# Side-chain changes in a nanobody against a Legionella BON domain protein

A site built largely from loops poses a difficult chemical problem: its polar groups are well solvated, and a binder must compensate for the water it displaces while also fitting the nonpolar side chains among them. The site examined here belonged to a BON domain-containing protein from Legionella, and the binder was a 115-residue nanobody.

Target sequence: MSKVTMKVSNGTIYLSGEVDSDKDFENIVTLAESTAGVTAVNVDNLFVKDNHQSLADLYLTAKIKGTLIRKNILDKNFSAWTIDIKTQNGHVYLTGQADSVINKQAILDTVKSITEVKTIDDNL

Starting nanobody: QVQLVESGGALVQPGGSLRLSCAASGFTASFFQMRWYRQAPGKEREWVAGMAANGSYTSYEDSVKGRFTISRDDARNTVYLQMNSLKPEDTAVYYCNVNSDRDYWGQGTQVTVSS

Folding the sequences together gives this model.
Amino acid sequence: MSKVTMKVSNGTIYLSGEVDSDKDFENIVTLAESTAGVTAVNVDNLFVKDNHQSLADLYLTAKIKGTLIRKNILDKNFSAWTIDIKTQNGHVYLTGQADSVINKQAILDTVKSITEVKTIDDNL
Amino acid sequence: QVQLVESGGALVQPGGSLRLSCAASGFTASFFQMRWYRQAPGKEREWVAGMAANGSYTSYEDSVKGRFTISRDDARNTVYLQMNSLKPEDTAVYYCNVNSDRDYWGQGTQVTVSS
Repeated sequence: MSKVTMKVSNGTIYLSGEVDSDKDFENIVTLAESTAGVTAVNVDNLFVKDNHQSLADLYLTAKIKGTLIRKNILDKNFSAWTIDIKTQNGHVYLTGQADSVINKQAILDTVKSITEVKTIDDNL
Repeated sequence: QVQLVESGGALVQPGGSLRLSCAASGFTASFFQMRWYRQAPGKEREWVAGMAANGSYTSYEDSVKGRFTISRDDARNTVYLQMNSLKPEDTAVYYCNVNSDRDYWGQGTQVTVSS
């Protein structure tokens, strides 16, 4: 069970407390990053109890997903997604099927715009 | 090369105090979640305390809350576990842990609480 406090200040969402798993961390940060008007999400005080993946990679995945939702490029309902996004040490792996050529380009442009991204492996 | 080296384990009487140190090298400890675990003879390793990366949030296993404090000295790249009001059931080997690209563990330091 997650115990997370959220505070908002000057466009930054501050998440503090703890979540049970890597997936819970990714989900809550994705939700925060997807929020309209948000310019940053701070996770300095967010602890993951059952942590097995790099928090930097989890955060980057969540930032990519949340940004794509916030920009209306992908649906906020994850069950509608036909693509998968994974990160490892700043390297982003995109697989699956984009809805269109225009949609694929929007996804790629968005991922490229994120500072923490080192490389993109495009299999869309 | 990531290394974690624990120190400070000792024999102490019930009610006593100890401070364990975990010297980290090969990475910056404040960029990752740092954890303490312990393993008593014949038991599975159990999580004791942890702290969030780049912040002050700490979390503790219920039986140590109020007695143990995890802290960090960024200048020394070292994590501490201050253990107060020690009880015989705290007797264990204490391990420092970080998960970055994989799980890393120290060698452990023995804490024995006995009369």

All structures and binding effects came from computation, not from measurement. Residues are numbered sequentially along each chain, not by an antibody scheme, and belong to the nanobody unless assigned to the target. Each mutant was compared with the parent sequence, meaning the best design up to that point. The starting nanobody could not be placed reliably on the target.

## 1. G50V/N99S

Applied to the parent sequence, G50V/N99S was predicted to disfavor binding. The changes added a branched side chain in CDR2 and shortened a polar one in CDR3. Neither design had a dependable pose, so contacts could not explain the loss, and both changes were dropped.

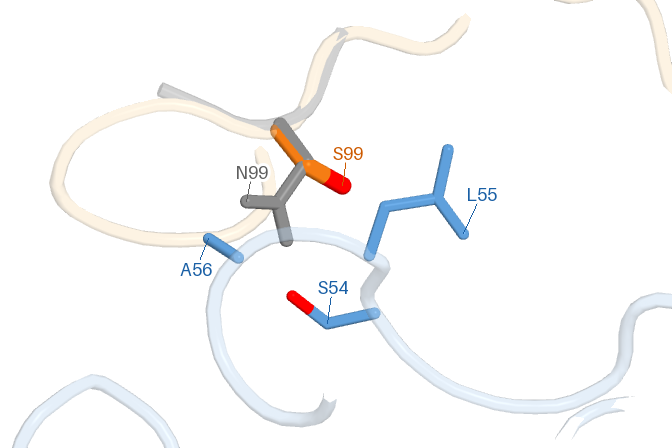
N99S near target Ser54, Leu55 and Ala56, with the old binder laid onto the new pose (old side chain gray, new orange, target residues blue). Here and below, any dashes link polar atoms that lie close in one sampled model; the text counts only contacts that most of the models share.

## 2. R102G

The R102G mutant was predicted to bind more strongly than the parent sequence. A pose now emerged, although Gly102 in CDR3 made no persistent contact with the target. Removing a long, charged side chain may have helped indirectly, through the shape of the loop. The change was kept.

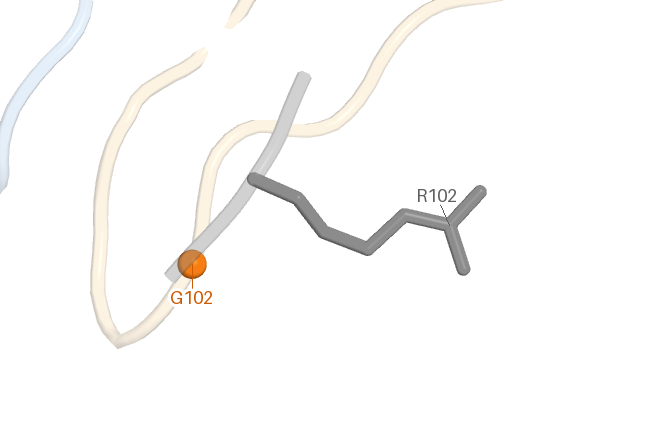
R102G, with no target residue close enough to be drawn.

## 3. N54G

For N54G, the computed result was a gain in binding over the parent sequence. Asn54 in CDR2 had no lasting contact, whereas Gly54 formed a backbone-to-backbone hydrogen bond with target Asp44, perhaps because glycine let the loop turn more easily. Ala52 settled against target Asn45. Gln33 and Arg35 gave up bonds to the backbone of target Leu46 and Val48 as hydrogen bonding reorganized around target Asn51. Gly54 was carried forward.

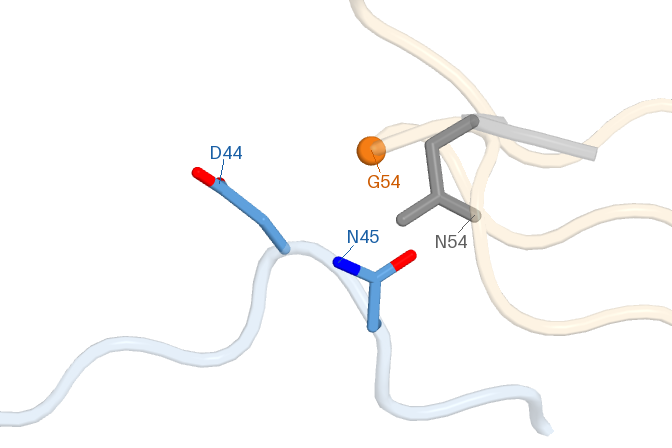
N54G beside target Asp44 and Asn45.

## 4. G54H

The predicted binding outlook for G54H was strongly negative. His54 only grazed target Asp44 and Asn45, the backbone hydrogen bond disappeared, and Ala52 lost contact with target Phe47. The imidazole ring probably fitted poorly where the two main chains approached each other. Glycine was retained.

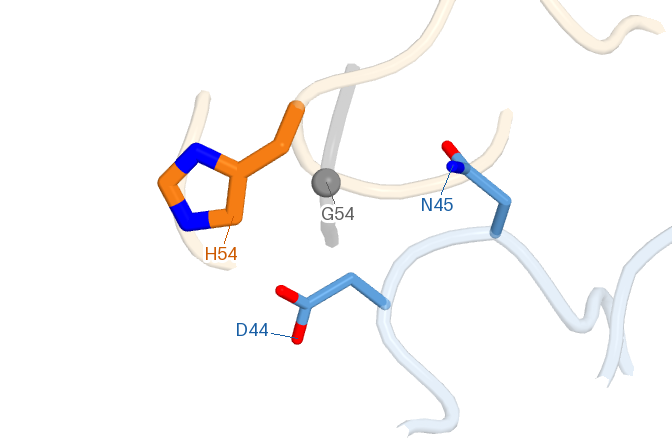
G54H beside target Asp44 and Asn45.

## 5. S30R/F31I

With S30R/F31I, predicted affinity went up. Neither original CDR1 residue had engaged the target consistently. Arg30 now formed a salt bridge with target Glu116, and Ile31 lay against the nonpolar helical patch of target Leu55, Ala56 and Tyr59. Asn99 gained a hydrogen bond to target Asn51, while the Gly55 and Ser56 backbones lost theirs to target Asn45. Charge pairing and nonpolar burial could each have contributed, and both changes entered the parent sequence.

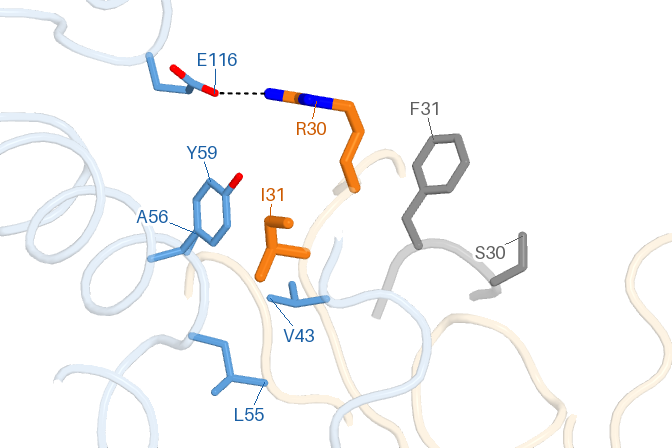
S30R/F31I with target Val43, Leu55, Ala56, Tyr59 and Glu116, the old binder laid onto the new pose.

## 6. I31L/G50E

Introducing I31L/G50E was predicted to disfavor binding severely. In the parent sequence, Ile31 had met the target helix and Gly50 had lightly touched target Phe47, but the mutant had no reliable pose. A carboxylate beside that aromatic ring may have been costly, although its effect could not be separated from the altered branching at position 31. Neither change was kept.

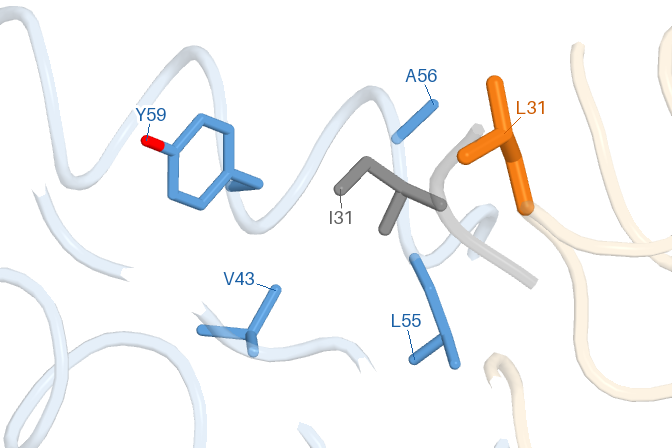
I31L with target Val43, Leu55, Ala56 and Tyr59.

## 7. I31W/A52F

The I31W/A52F mutant was expected to bind far less strongly than the parent sequence. Large aromatic groups replaced Ile31, at the target helix, and Ala52, which had rested on target Asn45 and Phe47. The complex could no longer be modelled with confidence, possibly because of crowding at either position. The mutant was discarded.

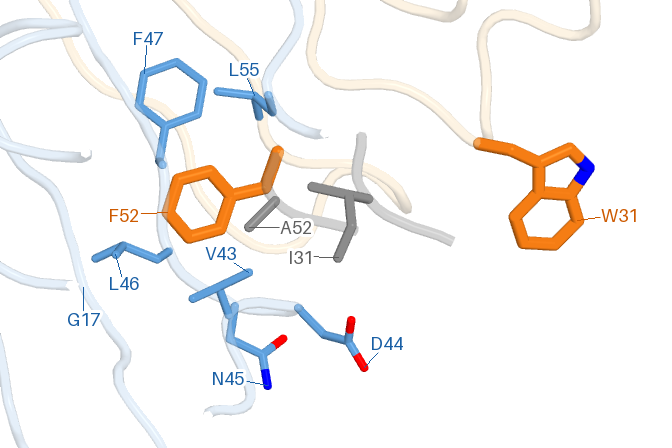
I31W/A52F with target residues including Val43, Asn45, Phe47 and Leu55.

## 8. G54N

For the reversion G54N, computed binding was roughly at parity with the parent sequence. Asn54 now preserved the backbone bond to target Asp44 and packed against target Asp44 and Asn45. CDR1 rearranged: Ile31 left the helix, Phe32 met target Val43 and Leu55, and Arg30 paired with target Asp44. The earlier advantage of glycine therefore seemed to depend on the surrounding sequence. Gly54 stayed.

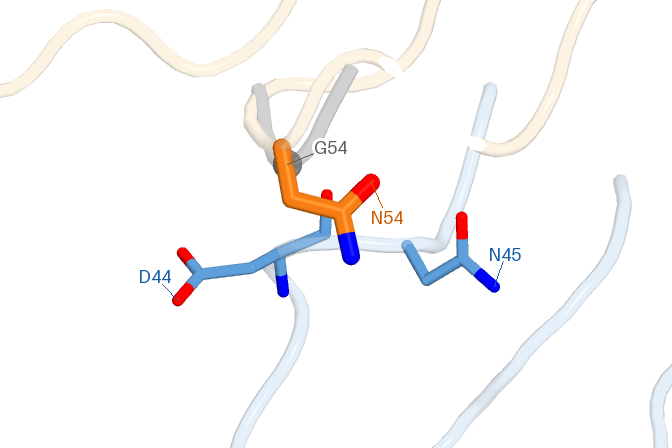
G54N beside target Asp44 and Asn45.

## 9. G54L/Y57G

The modelled outlook for G54L/Y57G was much weaker binding. Tyr57 in CDR2 had covered target Gly17, Glu18, Asn45 and Phe47 and hydrogen-bonded to that glutamate. The mutant removed this ring, added bulk next to target Asp44, and yielded no trustworthy pose. Either change could have been responsible, and neither was adopted.

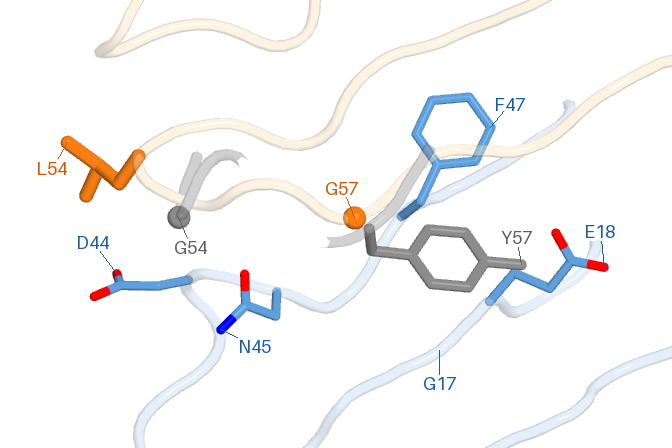
G54L/Y57G with target Gly17, Glu18, Asp44, Asn45 and Phe47.

## 10. G50N

With G50N, predicted affinity went down. Asn50 pressed against target Phe47, which glycine had only brushed, and Arg35 gained bonds to the backbone of target Val48 and Lys49, while Ile31 lost its helix contacts. A polar amide may have been a poor partner for the phenyl ring despite the added contact. Gly50 was retained.

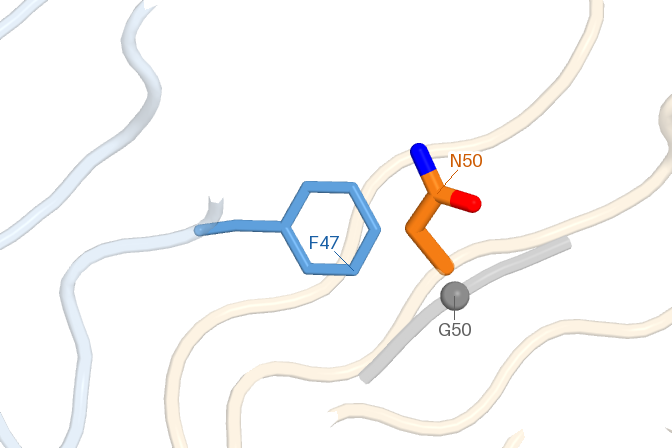
G50N beside target Phe47.

## 11. A52L

Placed in the parent sequence, A52L was computed to disfavor binding. Leu52 touched target Asn45 and Phe47 just as alanine had, so its extra carbons found no new partner. Gln33 and Arg35 gained bonds to the target backbone, and Ile31 came off the helix, suggesting that the larger side chain shifted the nanobody. Ala52 was kept.

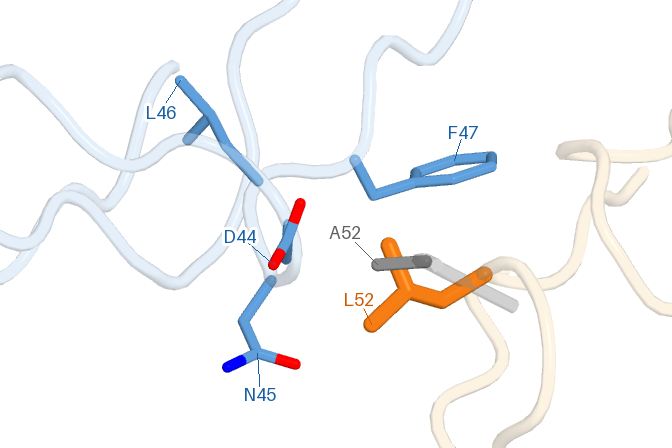
A52L with target Asp44, Asn45, Leu46 and Phe47.

## 12. Q33F/Y57T

The Q33F/Y57T mutant was predicted to bind much more weakly than the parent sequence. Gln33 in CDR1 had lain among target Phe47, Val48, Asn51 and Leu55, hydrogen-bonding to the valine backbone and the asparagine. No dependable pose remained. A rigid ring may not have fitted there, or threonine may have been too short to replace Tyr57. Both changes were rejected.

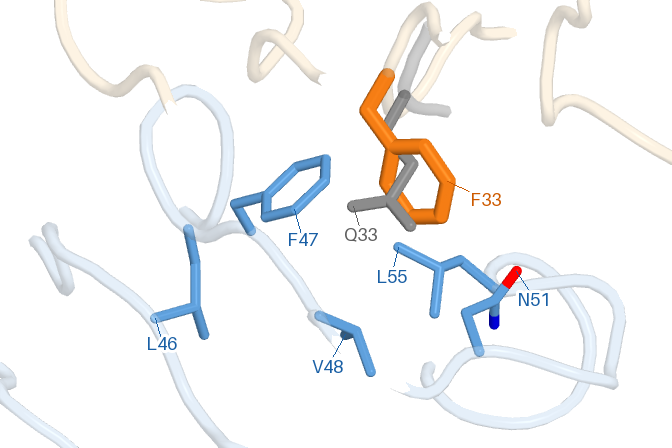
Q33F with target Leu46, Phe47, Val48, Asn51 and Leu55.

## 13. I31N

For I31N, the computed result was a loss of binding relative to the parent sequence. Ile31 had contacted target Leu55, Ala56 and Tyr59, whereas the similarly sized but polar Asn31 found no stable partner. Gln33 and Asn99 also lost contacts with target Asn51. Nonpolar character appeared useful at this position, and isoleucine stayed.

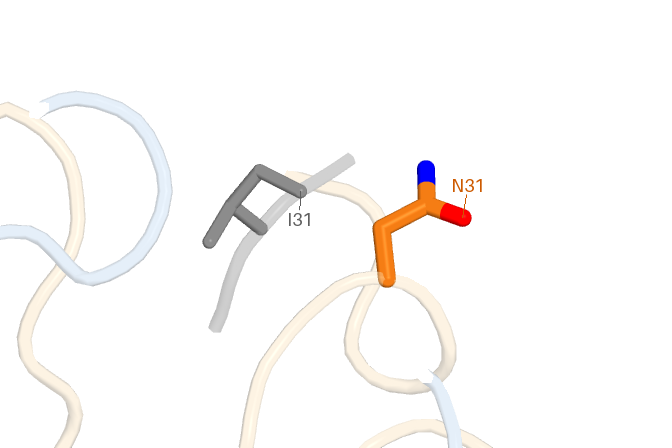
I31N, with the old binder laid onto the new pose and no target residue near enough to draw.

## 14. S59A/N99D

The predicted binding outlook for S59A/N99D was sharply negative. Ala59 still touched target Phe47 but lacked the serine's hydrogen bond to target Glu18. Asn99 had bonded to target Asn51 and the backbone of target Gln53 and Leu55, while Asp99 merely skimmed target Gln53 and Ser54. Neighboring Ser100 also lost its backbone bonds to target Ser54, Leu55 and Ala56. Losing the amide donor may have released CDR3, although S59A could have shared the cost. Neither change was kept.

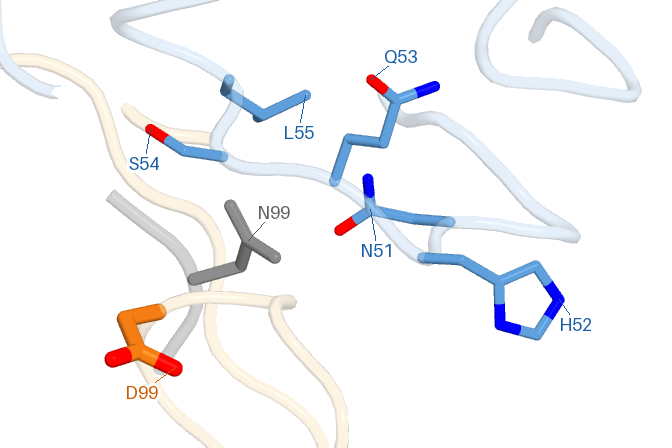
N99D with target Asn51, His52, Gln53, Ser54 and Leu55.

## 15. F32Q

With F32Q, predicted affinity fell steeply. Gln32 packed against target Leu55, which Phe32 had scarcely reached. Ile31 left the helix, while Arg30 and Arg35 gained polar contacts with target Asp44 and Asn51, respectively. These contacts did not explain so large a loss; the phenyl ring may have supported the shape of CDR1. Phe32 was retained.

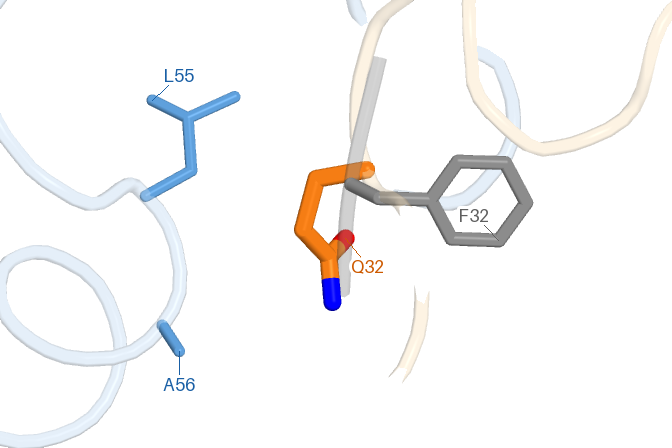
F32Q beside target Leu55 and Ala56.

## 16. F32L/Y57K

Applied together, F32L/Y57K was predicted to disfavor binding heavily. Leu32 contacted target Leu55 and Ala56 as Ile31 withdrew from them. Lys57 kept the tyrosine's packing partners and replaced its hydrogen bond to target Glu18 with a salt bridge. The new charge pair apparently could not compensate for removing one or both aromatic rings, and the mutant was set aside.

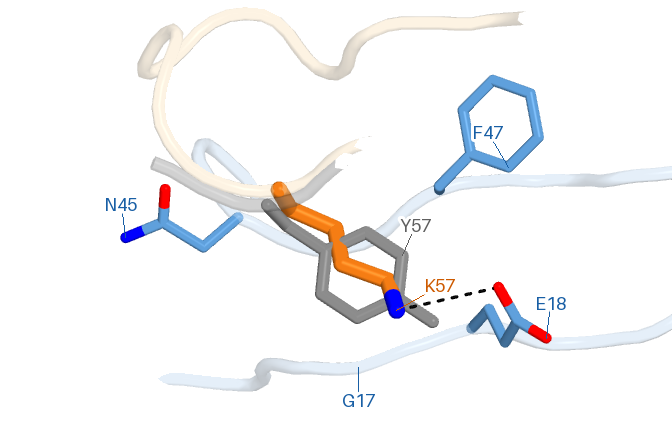
Y57K with target Gly17, Glu18, Asn45 and Phe47.

## 17. S59Q/S100R

The S59Q/S100R mutant was expected to bind far more weakly than the parent sequence. Ser59 had contacted target Glu18 and Phe47, and the Ser100 backbone had bonded to target Ser54, Leu55 and Ala56. Longer side chains may have obstructed either close approach, but the mutant's pose was too uncertain to tell. Both serines stayed.

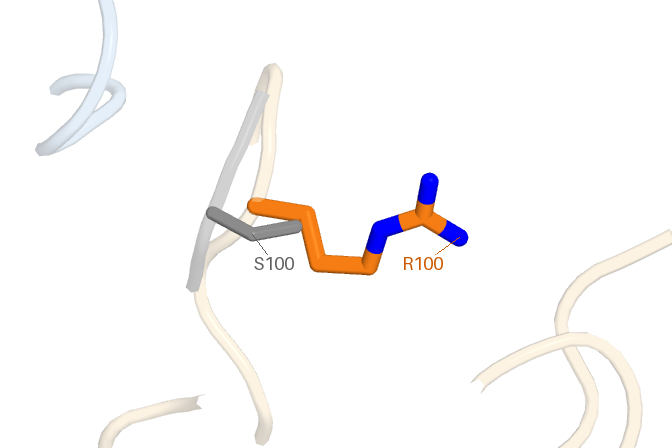
S100R, with no target residue close enough to be drawn.

## 18. Q33M/S56G

For Q33M/S56G, the computed result was a gain in binding over the parent sequence. Met33 gave up the glutamine's hydrogen bonds but still lay against target Phe47, Val48, Asn51 and Leu55, a largely nonpolar setting that plausibly suited a flexible thioether. Gly56 bonded to target Asn45 through its backbone, replacing the serine's bond. Phe32 packed against target Val43 and Leu55, Ile31 left the helix, and Arg30 paired with target Asp44. Both changes were kept, their separate contributions unresolved.

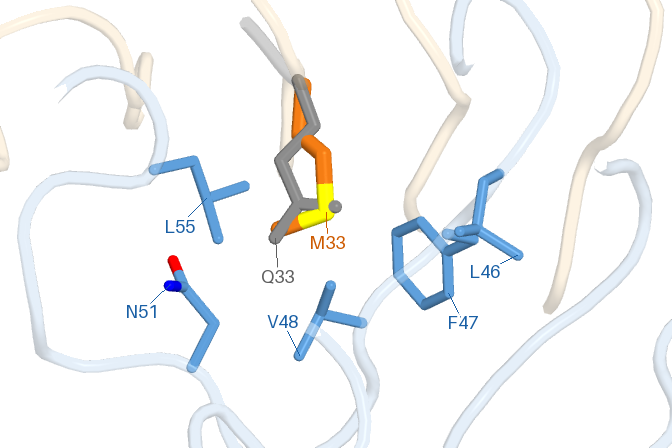
Q33M with target Leu46, Phe47, Val48, Asn51 and Leu55.

## The resulting design and the preferences of the site

The best design carried S30R/F31I/Q33M/N54G/S56G/R102G. It had a confidently modelled interface and was predicted to bind far better than the starting nanobody.

Final sequence: QVQLVESGGALVQPGGSLRLSCAASGFTARIFMMRWYRQAPGKEREWVAGMAAGGGYTSYEDSVKGRFTISRDDARNTVYLQMNSLKPEDTAVYYCNVNSDGDYWGQGTQVTVSS

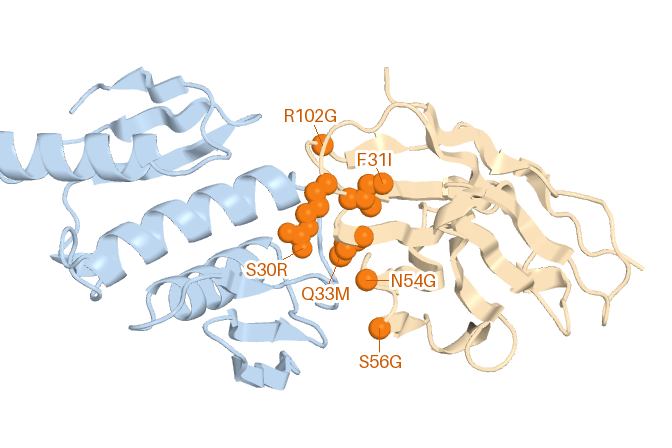
The whole final complex, with the target pale blue, the binder pale orange and side chains that differ from the start as orange spheres.

The predictions favored nonpolar packing surrounded by close hydrogen bonds, many involving backbone. Target Phe47 was enclosed by Met33, Arg35, Tyr57, Ser59 and framework Trp47, while Phe32 covered target Val43, Leu55, Ala56 and Tyr59. The Ala53, Gly54 and Gly56 backbones held target Asp44 and Asn45. Arg35 and Asn99 bonded to target Asn51, and Asn99, Ser100 and Asp101 engaged the target from Gln53 to Ala56.

The preferred designs had aromatic residues at 32 and 57, a flexible unbranched chain at 33, arginine at 30 within reach of a target carboxylate, and an amide at 99. They kept small residues at 50, 52, 54, 56, 59, 100 and 102, although asparagine was tolerated at 54 in one background. Isoleucine was favored over asparagine at 31, even though its helix contacts were absent from the final model.

The predictions argued against bulk at 50, 52 and 54 and against polar replacements at 31 and 32. On the weaker evidence of paired changes, they also discouraged a ring at 33, a carboxylate at 99 and removal of Tyr57. An added contact or salt bridge did not by itself signal better predicted binding.